Designing a minibinder against the ribonuclease P protein component

A phenylalanine on a surface helix marks this site, a hydrophobic patch that extends across neighbouring strands and is ringed by arginines. The target is the protein component of ribonuclease P from Betaproteobacteria, and the binder is a helical miniprotein of 63 residues. All structures and binding outcomes here are computed predictions, and none comes from an experiment.

Target sequence: MSRGARKEGLSRRHRFTAQGSFGPALRSPRKARGTRSLVHVLAGRPGVSRLGIALSRRVAPSSVHRNRIKRVVRELFRRHGAKAAGLDLVVAFRDRVDKVSSGELAREISGLLDQALEKAPR

Starting binder: MRRRFTREEARRILERLLRRASPRGKRELAKILQYFDERVNDNDINIADVVNFAFYIYDDYLQ

The predicted pose of the binder on its target:
């Protein structure tokens, strides 16, 4: 009866590591690309966006840095209008980001989330 | 730094990750390699996107 509504504690909803998730993200024509990062934009359920973070050891070897980066991305998503747009968003990194400050990372990812709203399926 | 991948480089990377992956990682990376080989000349894939996703899949299934 009382399934406590844990805030983002249901982290499986925010992961695209399941077998079927990489294909849709890779095939999506809707990408927001930055200097070191990329957002794949997929249609989702109306009104509720989901976030996946594809973060490898190659771009951030230390788990401390990976956790910091995930926290930055999740906080940006939580506050951003894209959260309610009904999108499945996969944030990926294609260059080293462990030496990028949280402020610089936040600026880049925030801009990509803006672009994701513009590129959303109609 | 930022990687620019030729088709040959990308395929070599995917094969190396496949060889080193856990059994579950091998299954997923085999699908990625097959997808790559079938579509590398199509405009609807990006070589760098495939490689970067493969690194992520490899890490996620490392254990």
């Amino acid at each position: 009866m009382s399934r406590g509504a844990r805030k983002e504690g249901l982290s499986r909803r925010h992961r695209f590591t399941a077998q079927g998730s990489f294909g849709p993200a890779l095939r999506s024509p809707r990408k927001a690309r930055g200097t070191r990062s990329l957002v794949h934009v997929l249609a989702g359920r109306p009104g509720v966006s989901r976030l996946g973070i594809a973060l490898s050891r190659r771009v951030a070897p230390s788990s401390v840095h990976r956790n910091r980066i995930k926290r930055v991305v999740r906080e940006l998503f939580r506050r951003h209008g894209a959260k309610a747009a009904g999108l499945d968003l996969v944030v990926a990194f294609r260059d080293r980001v462990d030496k990028v400050s949280s402020g610089e990372l936040a600026r880049e990812i925030s801009g990509l989330l803006d672009q994701a709203l513009e590129k959303a399926p109609r | 730094m930022r990687r620019r991948f030729t088709r040959e480089e990308a395929r070599r990377i995917l094969e190396r990750l496949l060889r080193r992956a856990s059994p579950r990682g091998k299954r997923e990376l085999a699908k990625i390699l097959q997808y790559f080989d079938e579509r590398v000349n199509d405009n609807d894939i990006n070589i760098a996107d495939v490689v970067n996703f493969a690194f992520y899949i490899y890490d996620d299934y490392l254990q």

At the start, the binder's third helix lays Phe53 against that phenylalanine, target Phe22, and Tyr56 against target Ala54 and Leu55. Each variant is made from the incumbent, the best design so far, and compared with it. Mutations are always in the binder, and they carry forward only when a variant becomes the incumbent.

1. Q: What happens on changing Arg2 to Asn, Ile32 to Val, Tyr56 to Ile and Asp59 to Asn? A: Predicted binding is greatly reduced, and the variant cannot be placed reliably on the target. In the incumbent, Arg2 grazes target Asp95, Ile32 meets target Phe22, Tyr56 covers target Thr17, Ala54 and Leu55, and Asp59 hydrogen-bonds to the backbone of target Arg57. With all these altered together, no single mutation can be blamed.

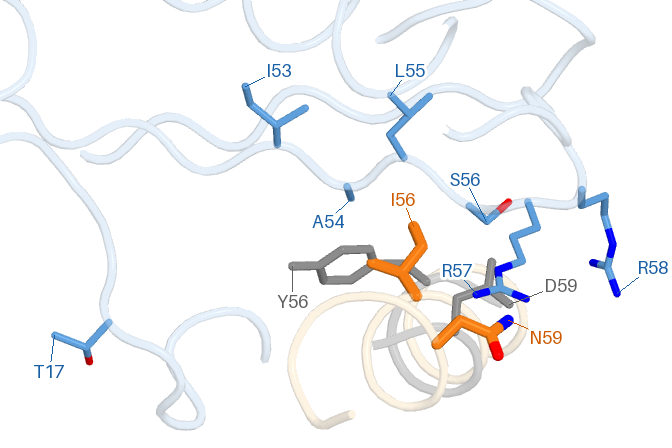
Tyr56 to Ile and Asp59 to Asn, with old side chains gray, new ones orange, and target residues including Ala54, Leu55 and Arg57 blue. Only one of the repeated predictions is pictured each time, with dashes for its possible hydrogen bonds; the text follows the consensus of the predictions, so the two can differ.

2. Q: How does the binder fare with Val50 to Phe in the third helix and Asp60 to Thr in the tail? A: Predicted binding is essentially unchanged, so the incumbent stays. Phe50 rests on target Leu26 as the valine does, while position 60 trades a salt bridge with target Arg15 for contact with target Gln19. A new salt bridge from binder Asp49 to target Arg94 may offset that loss.

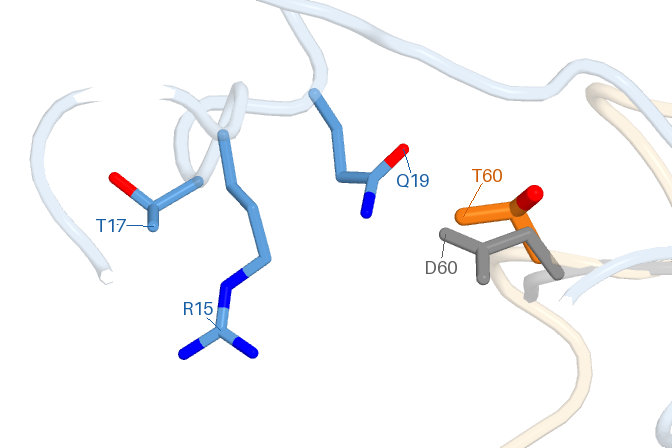
Asp60 to Thr, beside target Arg15, Thr17 and Gln19.

3. Q: What about Ile32 to Val in the second helix, with Leu62 to Tyr in the tail? A: The predicted effect is neutral, and neither is kept. The shorter Val32 touches target Leu26 in place of Phe22, staying on the same hydrophobic patch. Position 62 makes no lasting contact as either leucine or tyrosine.

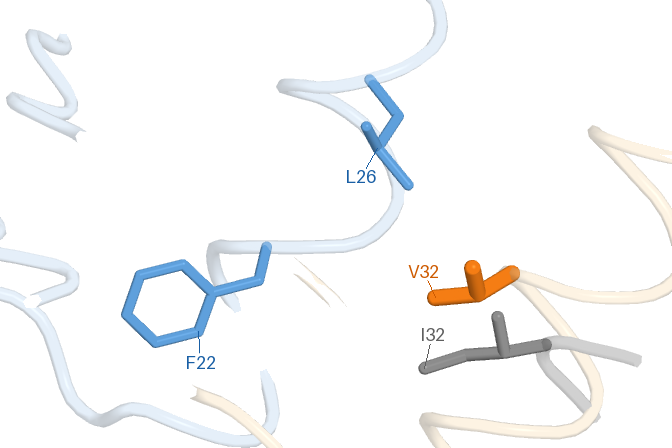
Ile32 to Val, with target Phe22 and Leu26.

4. Q: What follows from Glu28 to Val, Asn52 to His, Phe55 to Leu and Asp60 to Lys? A: The set is predicted to destabilize the complex severely, leaving no dependable model of its contacts. In the incumbent, Glu28 and Asn52 only brush the target, Phe55 lies against target Arg58, and Asp60 pairs with target Arg15. A lysine facing that arginine could be repelled, though the charge reversal is not tested alone.

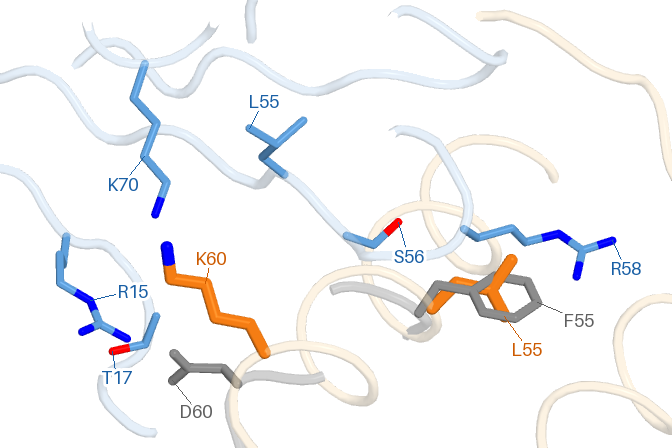
Asp60 to Lys and Phe55 to Leu, overlaid on the earlier pose near target Arg15 and Arg58.

5. Q: What is the effect of Val50 to Phe with Asp59 to Ala, both in the third helix? A: This variant underperforms badly in silico, and its position on the target is uncertain. Phe50 is tolerated in variant 2, so suspicion falls on Ala59, whose side chain cannot accept the hydrogen bond that aspartate takes from the backbone of target Arg57.

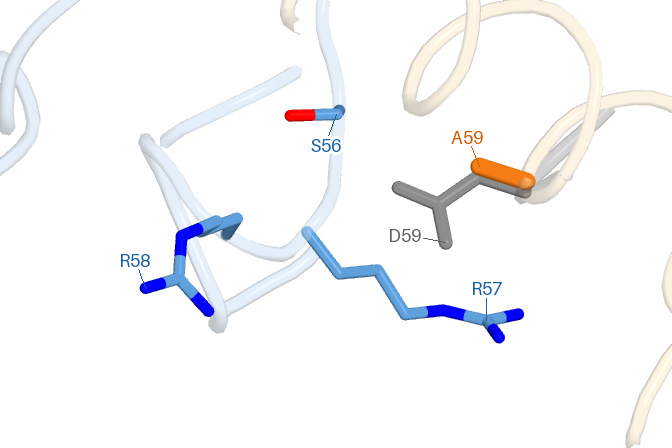
Asp59 to Ala, overlaid on the earlier pose beside target Ser56, Arg57 and Arg58.

6. Q: How do Lys31 to Arg and Val50 to Met compare with the incumbent? A: They perform about equally in silico and are not kept. Position 31, in the second helix, loses a faint contact with target Phe22, and Met50 only skims target Leu26, where valine sits more snugly. Neither contact appears decisive.

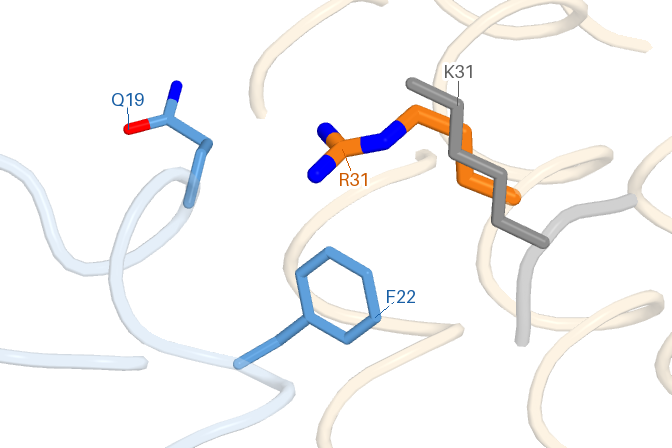
Lys31 to Arg, with target Gln19 and Phe22.

7. Q: What comes of Phe53 to Tyr and Tyr56 to Gln in the third helix? A: The pair is predicted to impair binding greatly, and no trustworthy arrangement emerges. The incumbent's Phe53 nestles among target Phe22, Ala25, Leu26, His40 and Val90, with Tyr56 over target Ala54 and Leu55. Burying a new hydroxyl or amide on this mostly nonpolar surface may be costly.

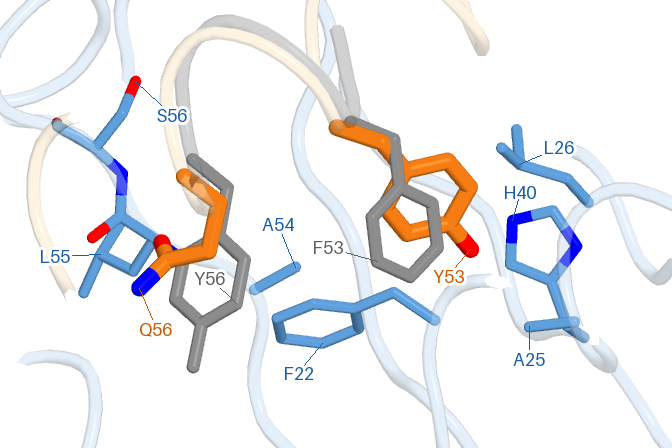
Phe53 to Tyr and Tyr56 to Gln, among target Phe22, Leu26, His40 and Ala54.

8. Q: What happens with Ile45 to Glu in the third helix and Tyr61 to Gly in the tail? A: Predicted binding is improved, and this variant becomes the incumbent. Ile45 has no regular partner, whereas Glu45 forms a salt bridge with target Arg33, matching the site's positive rim. Gly61 gives up the tyrosine's hydrogen bond to the backbone of target Thr17 but may let the tail bend more freely. Either mutation could account for the gain.

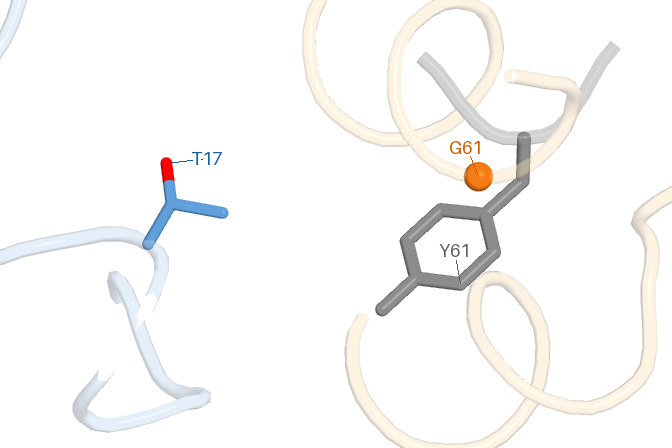
Tyr61 to Gly, near target Thr17.

9. Q: What do Asn52 to Leu and Phe53 to Trp do in the third helix? A: Their predicted effect is strongly negative. Leu52 replaces a hydrogen bond to the backbone of target Arg94 with packing along target Ala92 to Arg94. Trp53 reaches more of the hydrophobic patch and hydrogen-bonds to target His40, but the binder shifts and loses salt bridges to target Arg27 and Arg94. The larger ring may fit only at the expense of the surrounding interface.

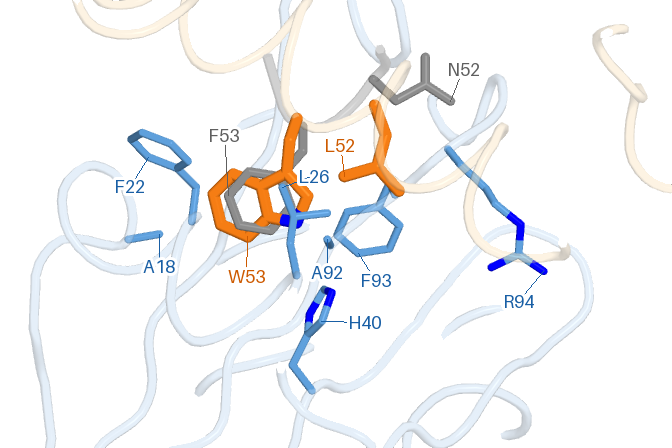
Phe53 to Trp and Asn52 to Leu, with target Phe22, His40, Phe93 and Arg94.

10. Q: What results from Arg39 to Glu, Tyr56 to Val, Leu62 to Phe and Gln63 to Asp? A: Together they are predicted to stabilize the complex, and all carry forward. In the second helix, Glu39 turns a like-charge encounter with target Arg27 into a salt bridge. Val56 keeps the tyrosine's contacts with target Phe22, Ala54 and Leu55. The previously idle end of the tail now docks: Phe62 settles among target residues including Phe16, Phe22 and Val90, and Asp63 pairs with target Lys70 and Arg74. The backbones of binder Gly61 and Asp63 hydrogen-bond to those of target Leu55 and Ile53. The smaller Val56 may make room for Phe62, though individual contributions cannot be separated.

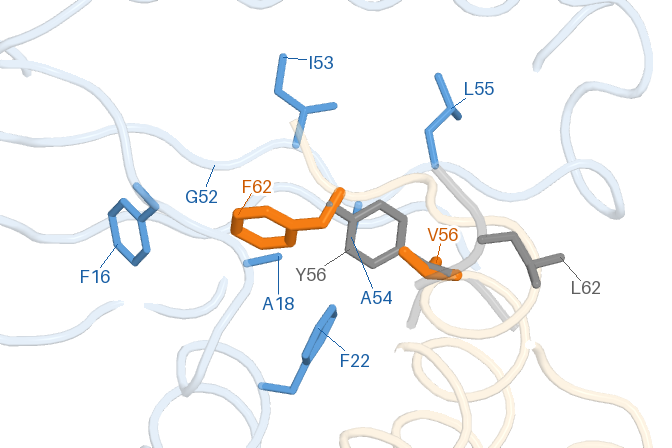
Tyr56 to Val and Leu62 to Phe, among target Phe16, Phe22, Ala54 and Leu55.

11. Q: How does the design fare with Asn46 to Leu and Tyr58 to Met in the third helix? A: It outperforms the incumbent in silico and replaces it. Position 46 still only grazes target Leu26, now also target Lys31, and position 58 stays off the interface. Binder Tyr35 regains a hydrogen bond to the backbone of target Leu26, but the mutated residues' own contacts do not explain the gain.

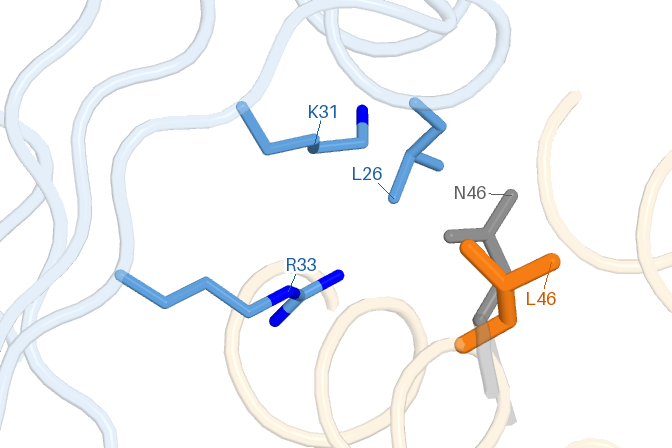
Asn46 to Leu, near target Leu26, Lys31 and Arg33.

12. Q: What about Glu39 to Tyr with Asp59 to Glu? A: Predicted binding is reduced. Glu59 preserves the aspartate's hydrogen bond and salt bridge to target Arg57, while Tyr39 loses the salt bridge to target Arg27 and finds no substitute. That missing charge pair is the likelier cause.

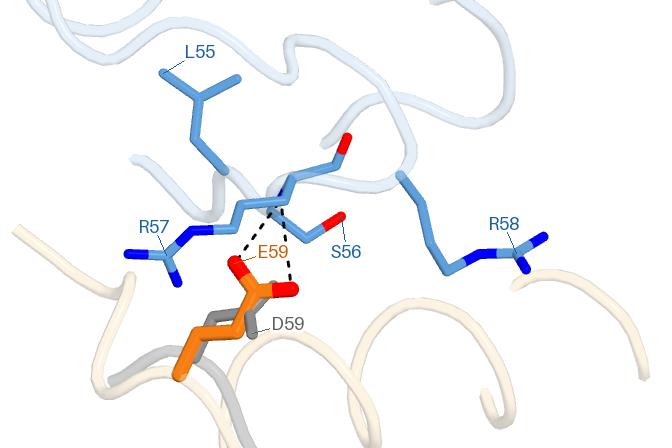
Asp59 to Glu, beside target Ser56, Arg57 and Arg58.

13. Q: What is the effect of Met1 to Pro and Glu45 to Asp? A: Predicted binding stays about level, and the incumbent remains. At the N-terminus, proline loses a backbone hydrogen bond to target Asp95. Asp45 still touches target Arg33 but moves its salt bridge to target Arg94, suggesting that either arginine can partner an acid here.

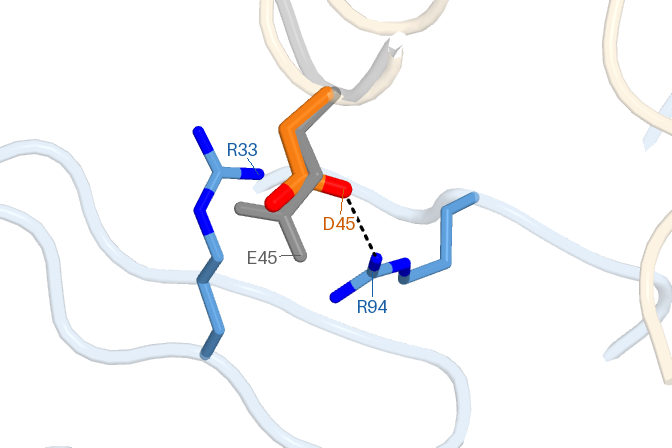
Glu45 to Asp, with target Arg33 and Arg94.

14. Q: What follows from Glu39 to Gly and Val56 to Ala? A: They are predicted to impair binding severely. Gly39 forfeits its salt bridge with target Arg27, although binder Glu38 picks one up, and Ala56 no longer reaches target Phe22. Thinner hydrophobic packing and a helix loosened by glycine are both plausible costs.

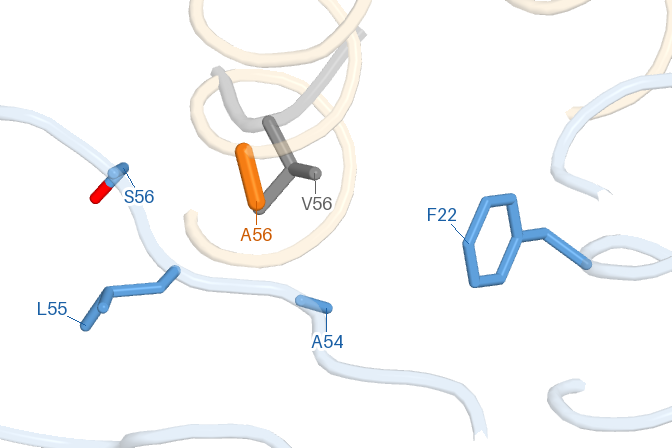
Val56 to Ala, with target Phe22, Ala54, Leu55 and Ser56.

15. Q: What happens with Glu28 to Val, Glu39 to Tyr, Phe55 to Glu and Asp63 to Trp? A: The variant underperforms by a wide margin in silico. Val28 exchanges a hydrogen bond to the backbone of target Gly20 for packing, and Glu55 gains a salt bridge with target Arg58. Tyr39 and Trp63 both lie against the target but surrender salt bridges to target Arg27, Lys70 and Arg74. Added bulk seems a poor exchange for those charge pairs.

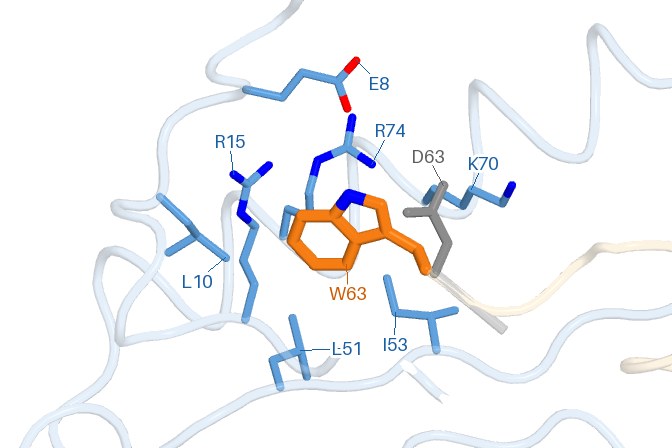
Asp63 to Trp, among target Leu10, Arg15, Ile53, Lys70 and Arg74.

16. Q: What comes of Met1 to Tyr and Phe53 to Ser? A: The predicted effect is roughly neutral, and neither is kept. Tyr1 loses the hydrogen bond to target Asp95. Ser53 still touches target Phe22 and Leu26 but abandons the ring's other partners. The contacts do not explain this tolerance, though binder Phe62 may now cover enough of the same patch.

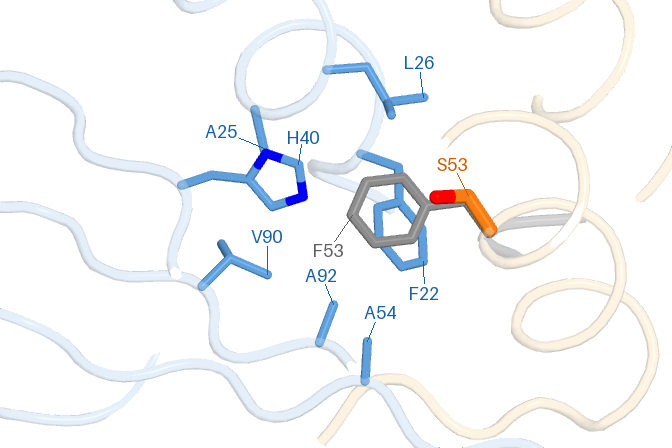
Phe53 to Ser, with target Phe22, Leu26, His40 and Val90.

17. Q: How do Arg2 to Lys in the N-terminal loop and Arg11 to Leu in the first helix fare? A: They are predicted to improve binding, giving a new incumbent. Where Arg2 merely brushes target Asp95, Lys2 makes a backbone hydrogen bond to target Arg58, and binder Met1 settles against target Val59, Asp95 and Arg96. Position 11 has no lasting contact either way, but shedding a positive charge may help against so basic a target.

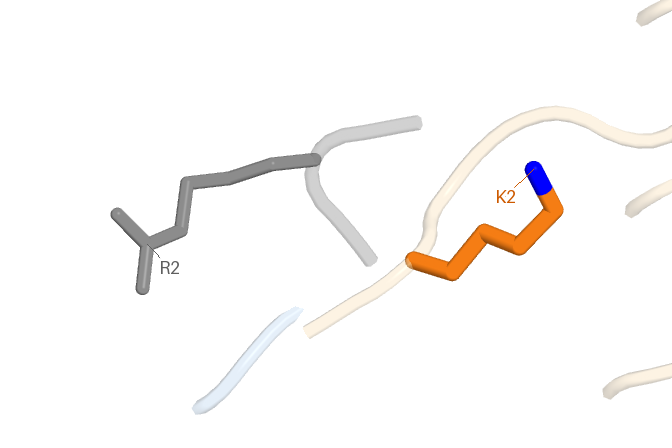
Arg2 to Lys, with the old binder overlaid on the new pose and no target residue near enough to draw.

18. Q: What do Phe36 to Ala in the second helix and Ala48 to Gly in the third do? A: They are predicted to destabilize the complex greatly. Neither position engages the target before or after, yet binder Met1 loses its hold on target Val59, Asp95 and Arg96. The damage may be indirect, since removing a large side chain and putting glycine in a helix can weaken the binder's own fold.

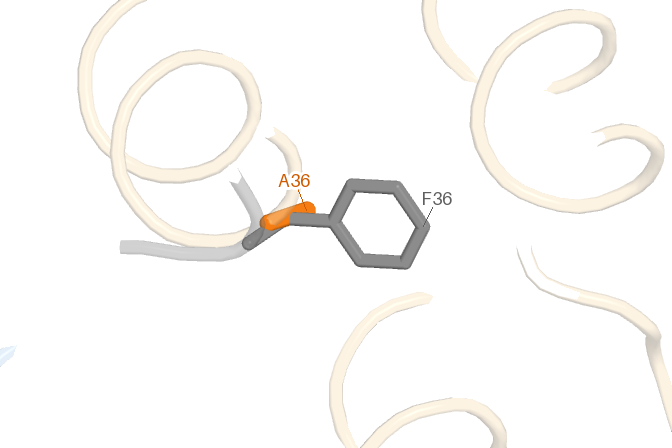
Phe36 to Ala, with no target residue near enough to draw.

19. Q: What results from Arg3 to Asn, Asn52 to Asp, Val56 to Leu and Phe62 to Ile? A: Predicted binding is sharply reduced. Asn3 loses the arginine's links to target Thr35 and Asp95, Asp52 trades a hydrogen bond with target Arg58 for contact with target Arg94, and Leu56 keeps the valine's partners. Ile62 no longer occupies the hydrophobic pocket that phenylalanine fills, which is probably part of the cost.

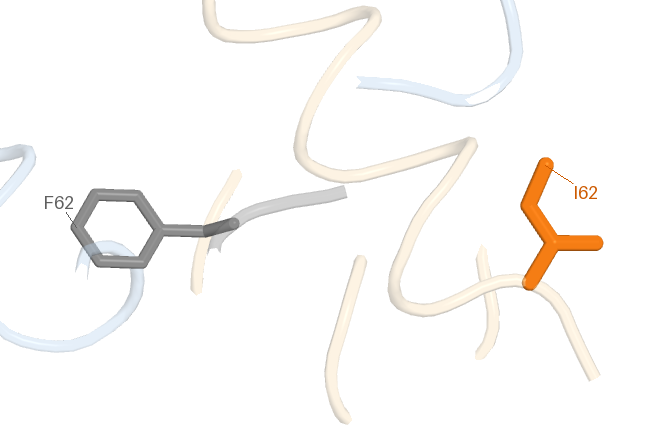
Phe62 to Ile, with the old binder overlaid on the new pose and no target residue near enough to draw.

The best design overall is variant 17, which also carries the mutations of variants 8, 10 and 11. It far outperforms the starting binder in silico, and its interface is predicted with confidence.

Final binder: MKRRFTREEALRILERLLRRASPRGKRELAKILQYFDEEVNDNDELIADVVNFAFVIMDDGFD

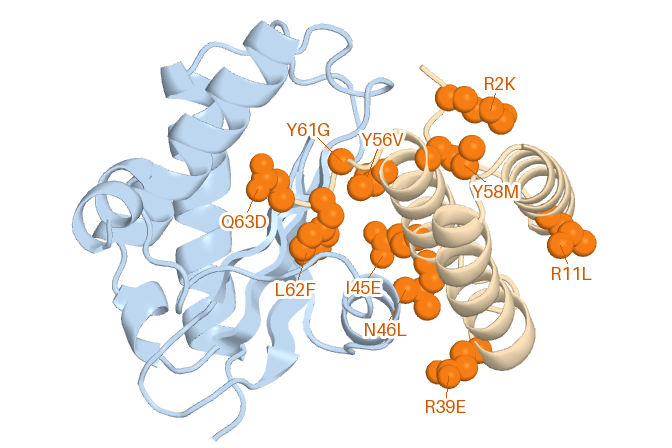
The whole final complex, with the target pale blue, the binder pale orange, and side chains that differ from the start as orange spheres.

The predictions favor a binder that covers the patch around target Phe22, Leu26, Ala54 and Val90 with nonpolar side chains, notably a compact Val56 and an aromatic Phe62. Binder Phe53 shares this patch, although serine is tolerated there once the tail is docked. The tail, with glycine at 61, pairs its backbone with target Ile53 and Leu55.

Around the rim, they favor acids: binder 39 facing target Arg27, binder 45 and 49 facing target Arg33, binder 59 facing target Arg57, and binder 63 facing target Lys70 and Arg74. At the N-terminus, binder Met1 adds packing and binder Arg3 pairs with target Asp95.

They disfavor removing the acids at binder 39, 59 or 63, enlarging Phe53, shrinking Val56, losing the ring at 62, and hollowing out the helices or adding glycine to them. Because every variant combines mutations, each of these preferences is an inference.